Student: What surface does this nanobody cover on its target, a bacterial DUF2200 domain-containing protein?

Target: MENVIRWHTVYSQKELEEILEKPISYKEFFEKAPQLNKHRILIKGTICGVRVEEVKDPLMREIRYLDKLIDKLARGKPMDKILRN

Starting nanobody: QVQLVETGGGLVQPGGSLRLSCAASGFTFSVLSWGWARQVPGKGLEWVSYINYRGKTYYQSSVKGRFTISRDNAKSTVYLQMNSLKPEDTAVYYCARSLSPFFVFDGYGFFDYWGQGTQVTVSS

Co-folded model of the target and the binder:
């Protein structure tokens, strides 16, 4: 879980643990990210009834990237099949 | 395939207790977050409780202090302990899976898979 989130947002493990201890909006979560991984734009496919690459709203698109990564993790895919380079 | 199966519903008197269980299969349970929602007669669906993948818990104000959500990663099971039950707790209770790693109320589609539901009836 944390490996996927940290790949996407470049949060340190400590930063991520602090964020998870309190309520936060998706907007604040992504705005405070140290960096968004440039390879996240290679994430494709359907999640929650929409194709990730077709989402126009920047915040909603980041949410769907994360949803897609976590869905692959839950399906038991190895990290090299989840992350993009 | 993803399956969520709720058990533990039934008829109980006001002030009584029930423990709901949700057995999950078809995916890696431990990496996900979980919740309970309920369909109250004559009302819409409302969330009840949420537990994230690290075990942090959240509760609807109407159940806080009476209900306890928990998870057992070894058994791939989510629980809802319901104490001090009231007639207004009467509902169909659903277990639900969440991809979100943290609790978010901003309307972005929170639960992606649902169980079939279990009836809880609180009546004298």
């Amino acid at each position: 879980m944390e490996n996927v989130i940290r790949w996407h947002t470049v949060y340190s493990q400590k930063e991520l643990e602090e964020i998870l201890e309190k309520p936060i909006s998706y907007k604040e979560f992504f705005e405070k990210a140290p960096q968004l991984n440039k390879h996240r734009i290679l994430i494709k496919g359907t999640i929650c009834g929409v194709r990730v690459e077709e989402v126009k709203d920047p915040l909603m698109r980041e949410i769907r990237y994360l949803d897609k990564l976590i869905d692959k993790l839950a399906r038991g895919k190895p990290m090299d099949k989840i992350l993009r380079n | 395939q993803v399956q969520l199966v709720e058990t533990g519903g039934g008829l109980v008197q006001p002030g009584g207790s029930l423990r709901l269980s949700c057995a999950a299969s078809g995916f890696t349970f431990s990496v996900l977050s979980w919740g309970w929602a309920r369909q109250v007669p004559g009302k819409g669906l409302e969330w009840v409780s949420y537990i994230n993948y690290r075990g942090k818990t959240y509760y609807q104000s109407s159940v806080k202090g009476r209900f306890t959500i928990s998870r057992d990663n070894a058994k791939s099971t989510v629980y809802l302990q319901m104490n001090s039950l009231k007639p207004e707790d009467t509902a169909v209770y659903y277990c639900a899976r969440s991809l979100s790693p943290f609790f978010v109320f901003d309307g972005y589609g929170f639960f992606d898979y649902w169980g079939q539901g279990t009836q809880v009836t609180v009546s004298s």

Tutor: With both chains numbered sequentially, not by antibody convention, CDR1 sits on target L73 and A74, and CDR2 meets M1 and E2. CDR3 spans a largely hydrophobic patch including target I24, Y26, F29 and I70. Every structure and effect on binding here comes from computation, not experiment.

Student: Take binder edits F102L+F103L+V104P+F105P. F102 lies against target L20, I24, Y26 and F29, F103 grazes I24, V104 meets Y26, and F105 has no steady partner. What happens?

Tutor: The predicted effect is positive, and this becomes the reference, the design that edits build on and are judged against. L102 keeps target I24, Y26 and F29. L103 covers K22 and P23 and hydrogen-bonds to I24, backbone to backbone, while P105 meets I24 and S25. Leucines and stiff prolines may fit CDR3 more closely to this target loop.

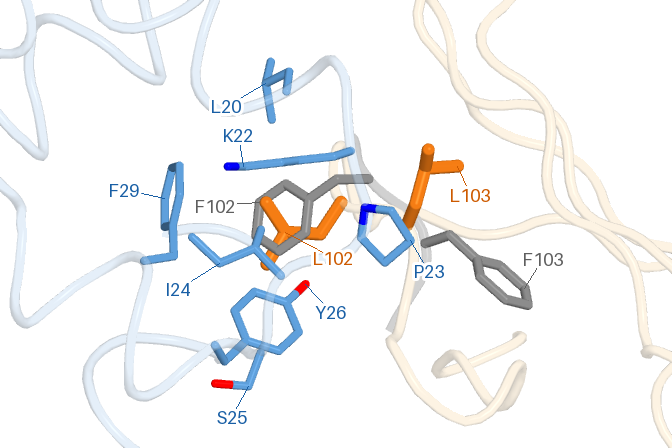
F102L and F103L near target P23, I24 and Y26, with old side chains gray, new ones orange and target residues blue. In every panel, a dashed line is a polar contact in that particular model; the description keeps to bonds found in a majority of the models.

Student: And K56R+Y58L+Y108L+F110Y? K56 touches target E21 and Y58 touches P23; the others lack steady contacts.

Tutor: This has a positive predicted effect and becomes the reference. R56 adds a salt bridge to target E21, L58 keeps P23, and Y110 reaches Y26. Binder N52 also hydrogen-bonds to target L20's backbone. These additions plausibly share the credit.

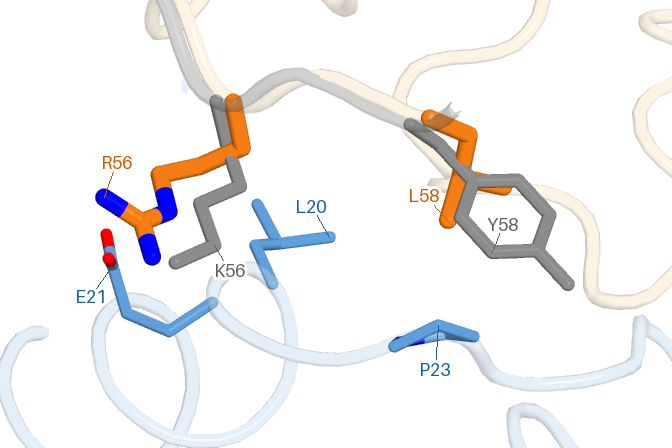
K56R and Y58L near target E21 and P23.

Student: What about L103F+P104V+D106N+G109E? L103 holds target K22 through I24, P104 grazes that stretch, and the others make no lasting contact.

Tutor: The predicted effect is strongly negative. F103 keeps leucine's partners, but binder N52, Y53 and R54 lose target L20, I5 and E17, respectively. Reshaping CDR3 may shift CDR2.

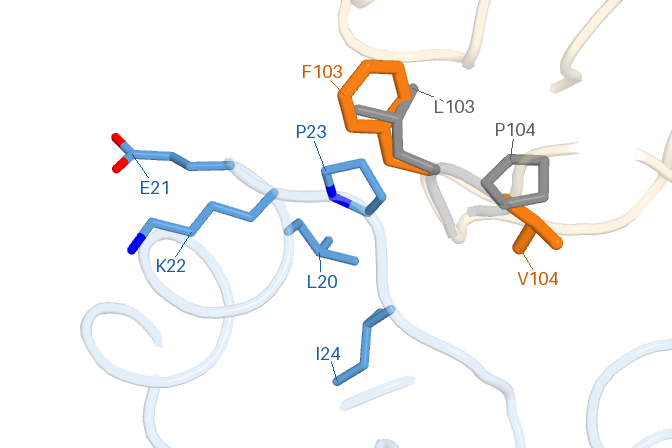
L103F and P104V beside target K22, P23 and I24.

Student: In Y53F+R54K+P101A+P105T, Y53 and R54 initially bond to target E2, P101 contacts I5, L66 and I70, and P105 meets I24 and S25. The result?

Tutor: A large negative predicted effect. K54 keeps the salt bridge, but F53 lacks the hydroxyl for bonding to target E2, and A101 trades proline's hydrophobic partners for M1. Both losses could matter.

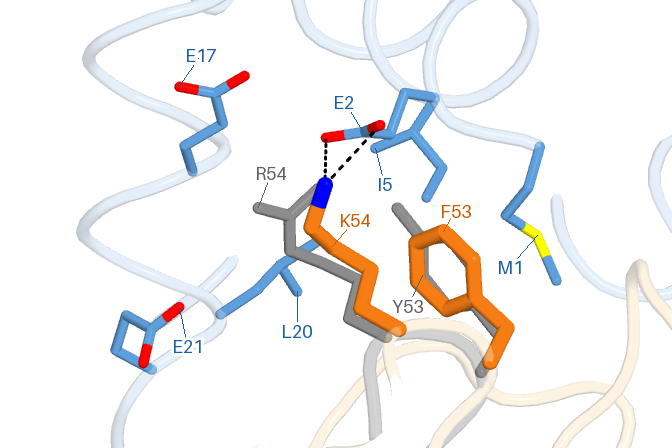
Y53F and R54K near target E2, E17 and L20.

Student: How does V31W+R54H+P101I+L102M fare? V31 covers target L73 and A74, R54 pairs with E2, and P101 and L102 occupy the hydrophobic patch.

Tutor: Its predicted effect is strongly negative. I101 and M102 still fill the patch, but H54 and binder Y53 lose their bonds to target E2. Hydrophobic contact apparently cannot compensate.

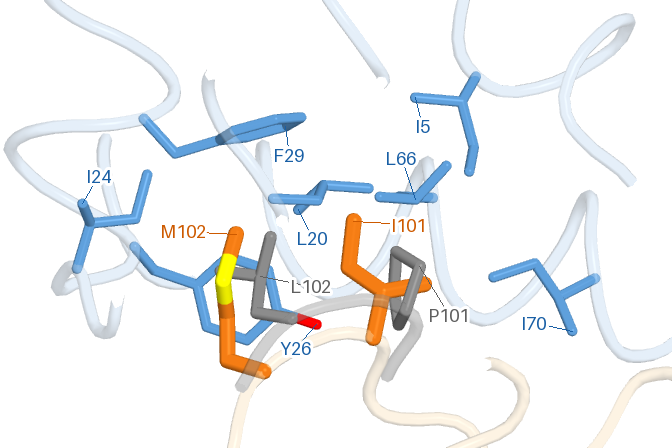
P101I and L102M among target I5, Y26, F29 and L66.

Student: What of T28V+T57A+L103F+D106N? T28 hydrogen-bonds to target A74 and L103 to I24, while T57 and D106 have no steady partners.

Tutor: The predicted effect is negative, and large. Without a hydroxyl, V28 bonds to target A74 only through its backbone, and F103 loses the I24 bond. The missing hydrogen bonds probably contribute.

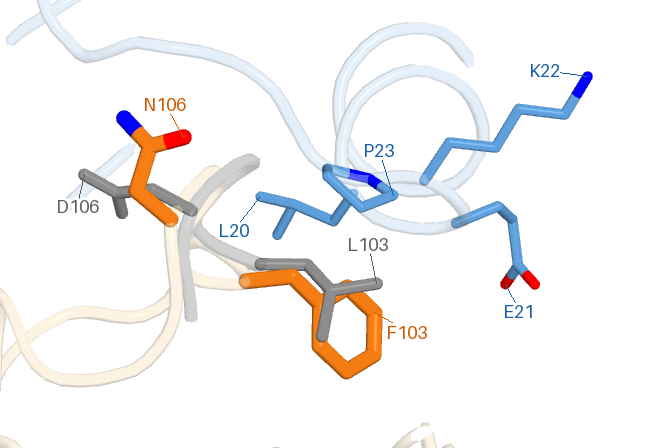
L103F and D106N with target E21, K22 and P23.

Student: Consider N52W+R56N+L102W+P104L. N52 bonds to target L20, R56 pairs with E21, L102 sits in the patch, and P104 brushes P23 and I24.

Tutor: Here the predicted effect is strongly negative. W102 reaches further and bonds to target I24's backbone, but W52 loses the L20 hydrogen bond and N56 leaves E21. Those polar losses may outweigh the gain.

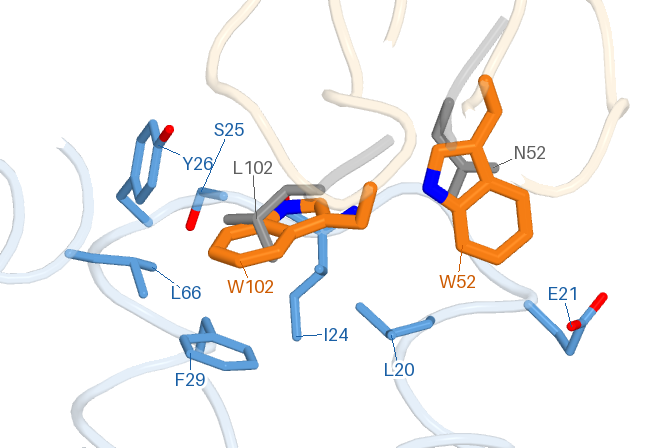
L102W and N52W near target L20, I24 and Y26.

Student: And Y53V+R54N+L99V? Y53 and R54 engage target E2 and L20, and L99 rests on I47, D67, I70 and D71.

Tutor: They have a large negative predicted effect. V53 keeps only target M1, N54 merely grazes L20, and V99 loses I47 and D71. These side chains seem too short.

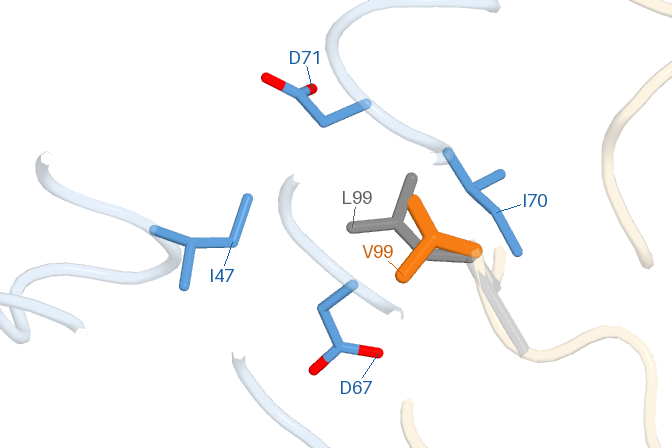
L99V beside target I47, D67, I70 and D71.

Student: What follows from T28V+L58Y+S100D+L103F? T28 bonds to target A74, L58 touches P23, S100 bonds to Y26, and L103 to I24.

Tutor: A strongly negative predicted effect. D100 leaves target Y26 and lies near D67, where like charges probably repel. Threonine's side-chain bond, the L58 contact and the I24 bond also disappear.

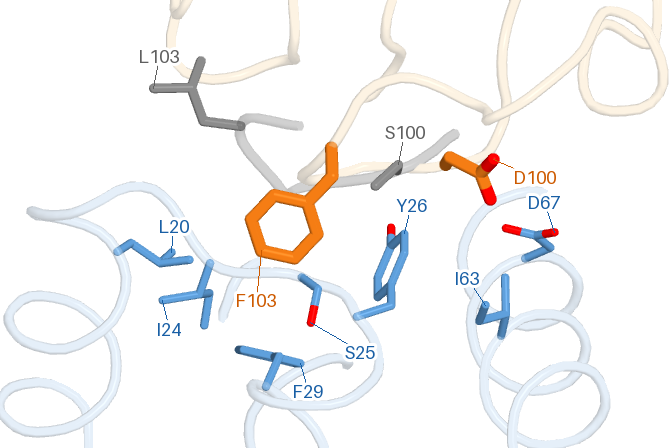
L103F and S100D near target I24, Y26 and D67.

Student: How about L102W+L103F+Y110V? L102 and Y110 both touch target Y26, and L103 lines K22 through I24.

Tutor: The predicted effect is negative. W102 gains a bond to target I24's backbone, but F103 and V110 hardly reach the target, which may cancel that benefit.

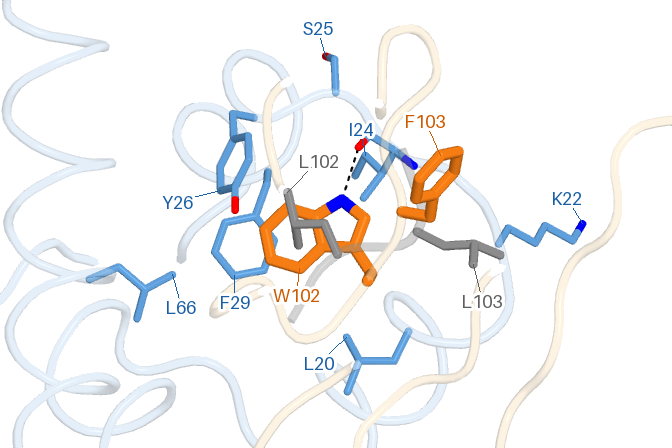
L102W and L103F near target K22, I24 and F29.

Student: What does D106N+G107P+G109P do? None of these binder residues steadily touches the target.

Tutor: Its predicted effect is positive, making it the reference. The new residues have no steady partners either, and some contacts elsewhere lapse, so contacts don't explain it. Replacing flexible glycines with prolines might hold CDR3 in a suitable shape.

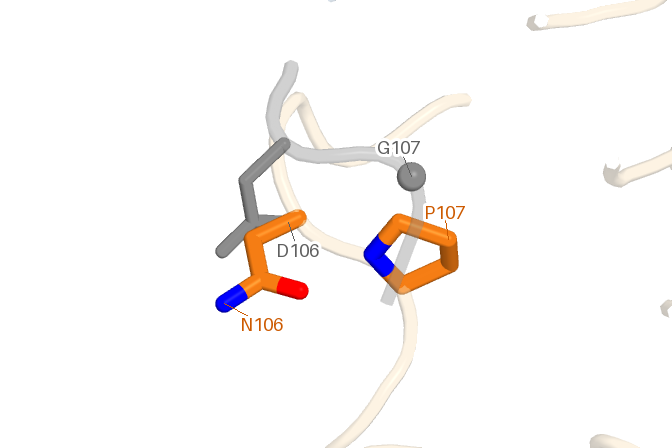
D106N and G107P, with no target residue close enough to draw.

Student: And N52M+Y53T+L102N+L103Y? N52, Y53 and L103 hydrogen-bond to target L20, E2 and I24, respectively, and L102 occupies the patch.

Tutor: The predicted effect is strongly negative. The nanobody cannot be placed reliably, so its contacts are unknown. Polar asparagine may suit the hydrophobic patch poorly.

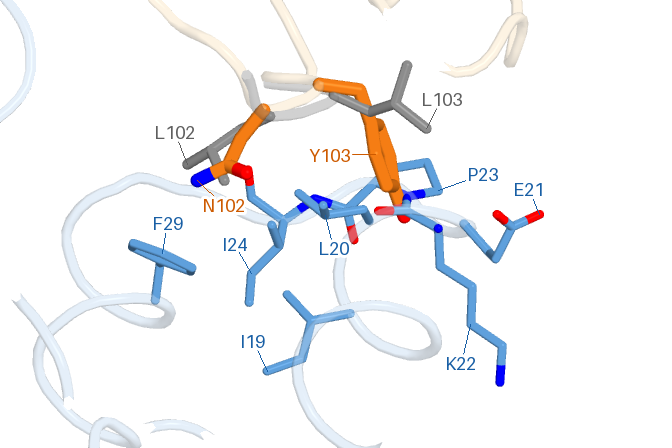
L103Y and L102N overlaid on the reference pose, near target K22, I24 and F29.

Student: Take L58F+L103V+Y110R. L58 meets target P23, L103 holds K22 and I24, and Y110 leans on Y26.

Tutor: That gives a large negative predicted effect. R110 forms a salt bridge with target D67 but approaches positively charged R64, and V103 loses the I24 bond. Repulsion and a looser loop could both contribute.

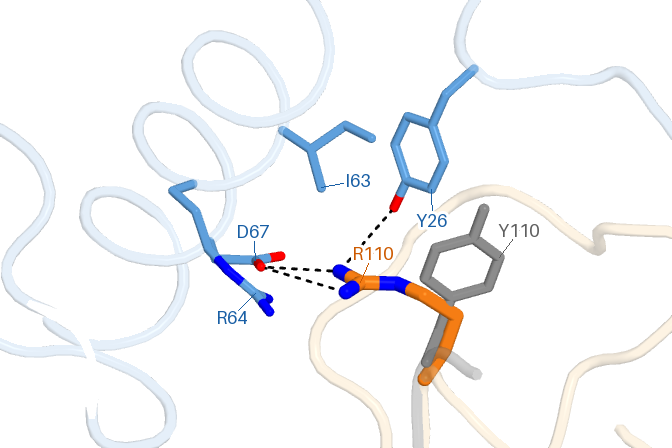
Y110R among target Y26, R64 and D67.

Student: What about F27L+L99F+L102N+D112G? F27 and D112 graze target A74 and C48, respectively, while L99 sits by I70 and L102 by F29.

Tutor: The predicted effect is strongly negative, with no trustworthy pose to inspect. Replacing both leucines may disrupt the hydrophobic center, but that is conjecture.

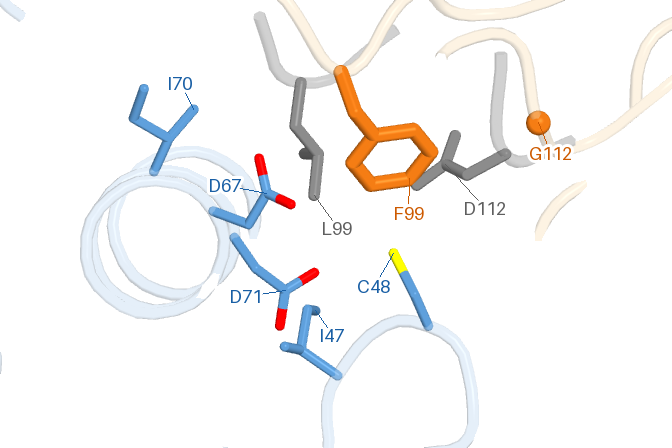
L99F and D112G overlaid on the reference pose, near target C48, I70 and D71.

Student: And V31W+Y53V+S100Y+Y110M? V31 covers target L73 and A74, Y53 bonds to E2, and S100 and Y110 contact Y26.

Tutor: Their predicted effect is large and negative. V53 retains only target M1. Y100 bonds to I24's backbone, but binder L99, P101 and L102 lose target I70, L66 and Y26, respectively, suggesting that added bulk displaces CDR3.

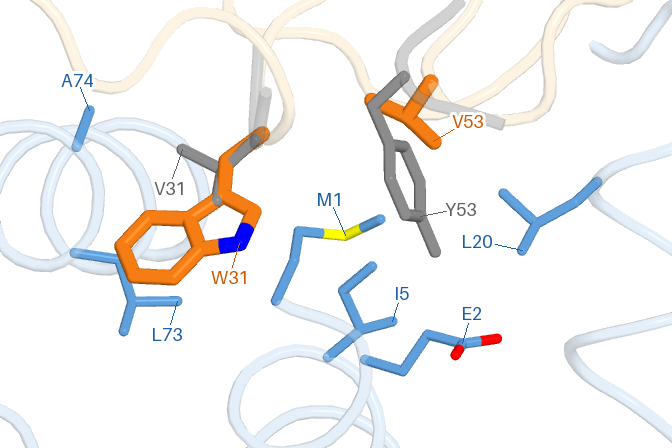
V31W and Y53V near target M1, E2 and L73.

Student: How does F27W+N52S+L102I+L103Y compare? F27 skims target A74, N52 bonds to L20, and both leucines engage I24.

Tutor: The predicted effect is negative. I102 and Y103 broaden their contacts, while S52 loses target L20 and binder R54 loses a salt bridge to target E21. Weaker CDR2 anchoring is a possible cause.

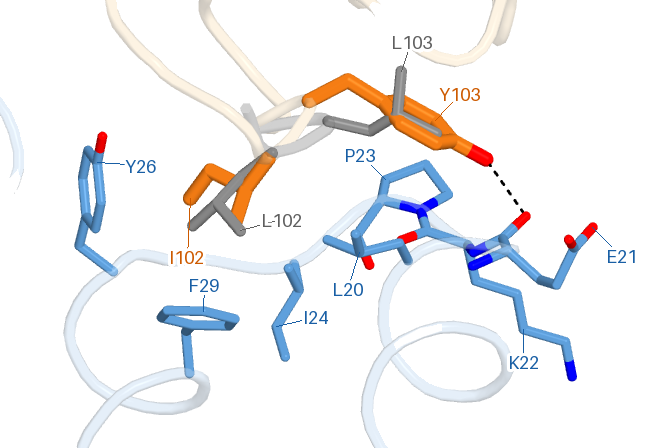
L103Y and L102I near target E21, K22 and I24.

Student: What happens with L99W+S100L+L103W? L99 touches target I47, D67, I70 and D71, S100 bonds to Y26, and L103 to I24.

Tutor: A strongly negative predicted effect results. W103 keeps its backbone bond, but W99 loses target I47 and D71, and L100 loses the Y26 hydrogen bond. Bulkier residues may fit poorly here.

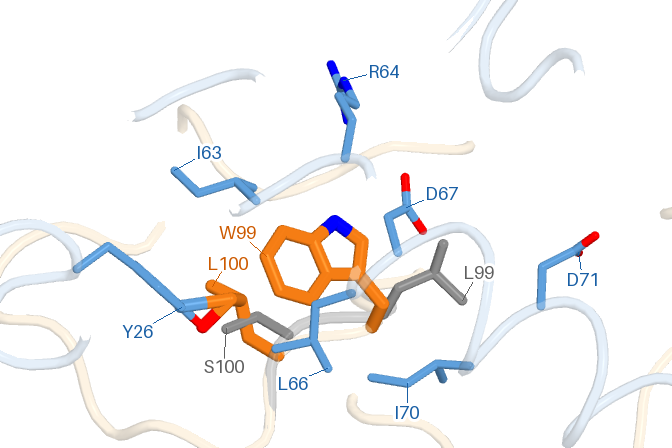
L99W and S100L near target Y26, D67 and I70.

Student: Which design comes out best?

Tutor: The one combining F102L+F103L+V104P+F105P, K56R+Y58L+Y108L+F110Y and D106N+G107P+G109P. Against the start, its predicted effect is strongly positive, and its interface is modelled with confidence.

Final nanobody: QVQLVETGGGLVQPGGSLRLSCAASGFTFSVLSWGWARQVPGKGLEWVSYINYRGRTLYQSSVKGRFTISRDNAKSTVYLQMNSLKPEDTAVYYCARSLSPLLPPNPLPYFDYWGQGTQVTVSS

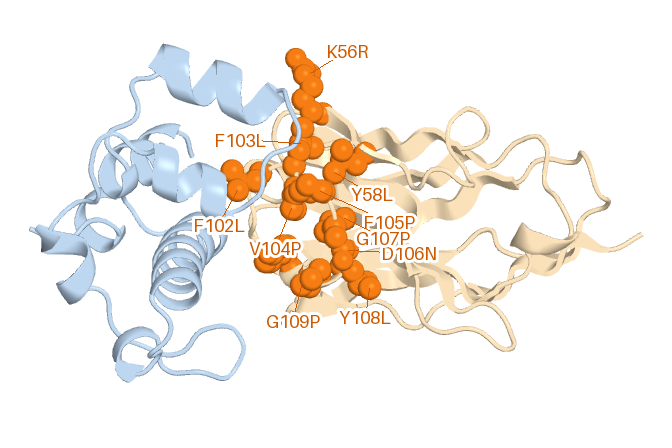
The whole final complex, target pale blue and binder pale orange, with side chains that differ from the start as orange spheres.

Student: So what does this target want from a binder?

Tutor: Edits always come in groups, so no single residue's contribution is isolated. Still, the predictions favor moderately sized hydrophobic residues at binder L99, P101 and L102, with small, polar S100 and aromatic Y110 against target Y26. They favor leucine at binder 103, its backbone paired with target I24, and prolines later in CDR3.

Around that center, they favor hydrogen bonds from binder T28, N52 and Y53 to target A74, L20 and E2, respectively, and arginines at binder 54 and 56 facing the target's acidic E2 and E21. They disfavor shortening those CDR2 side chains, aromatics at binder 99, 102 or 103, asparagine at 102, and bulk or negative charge at 100.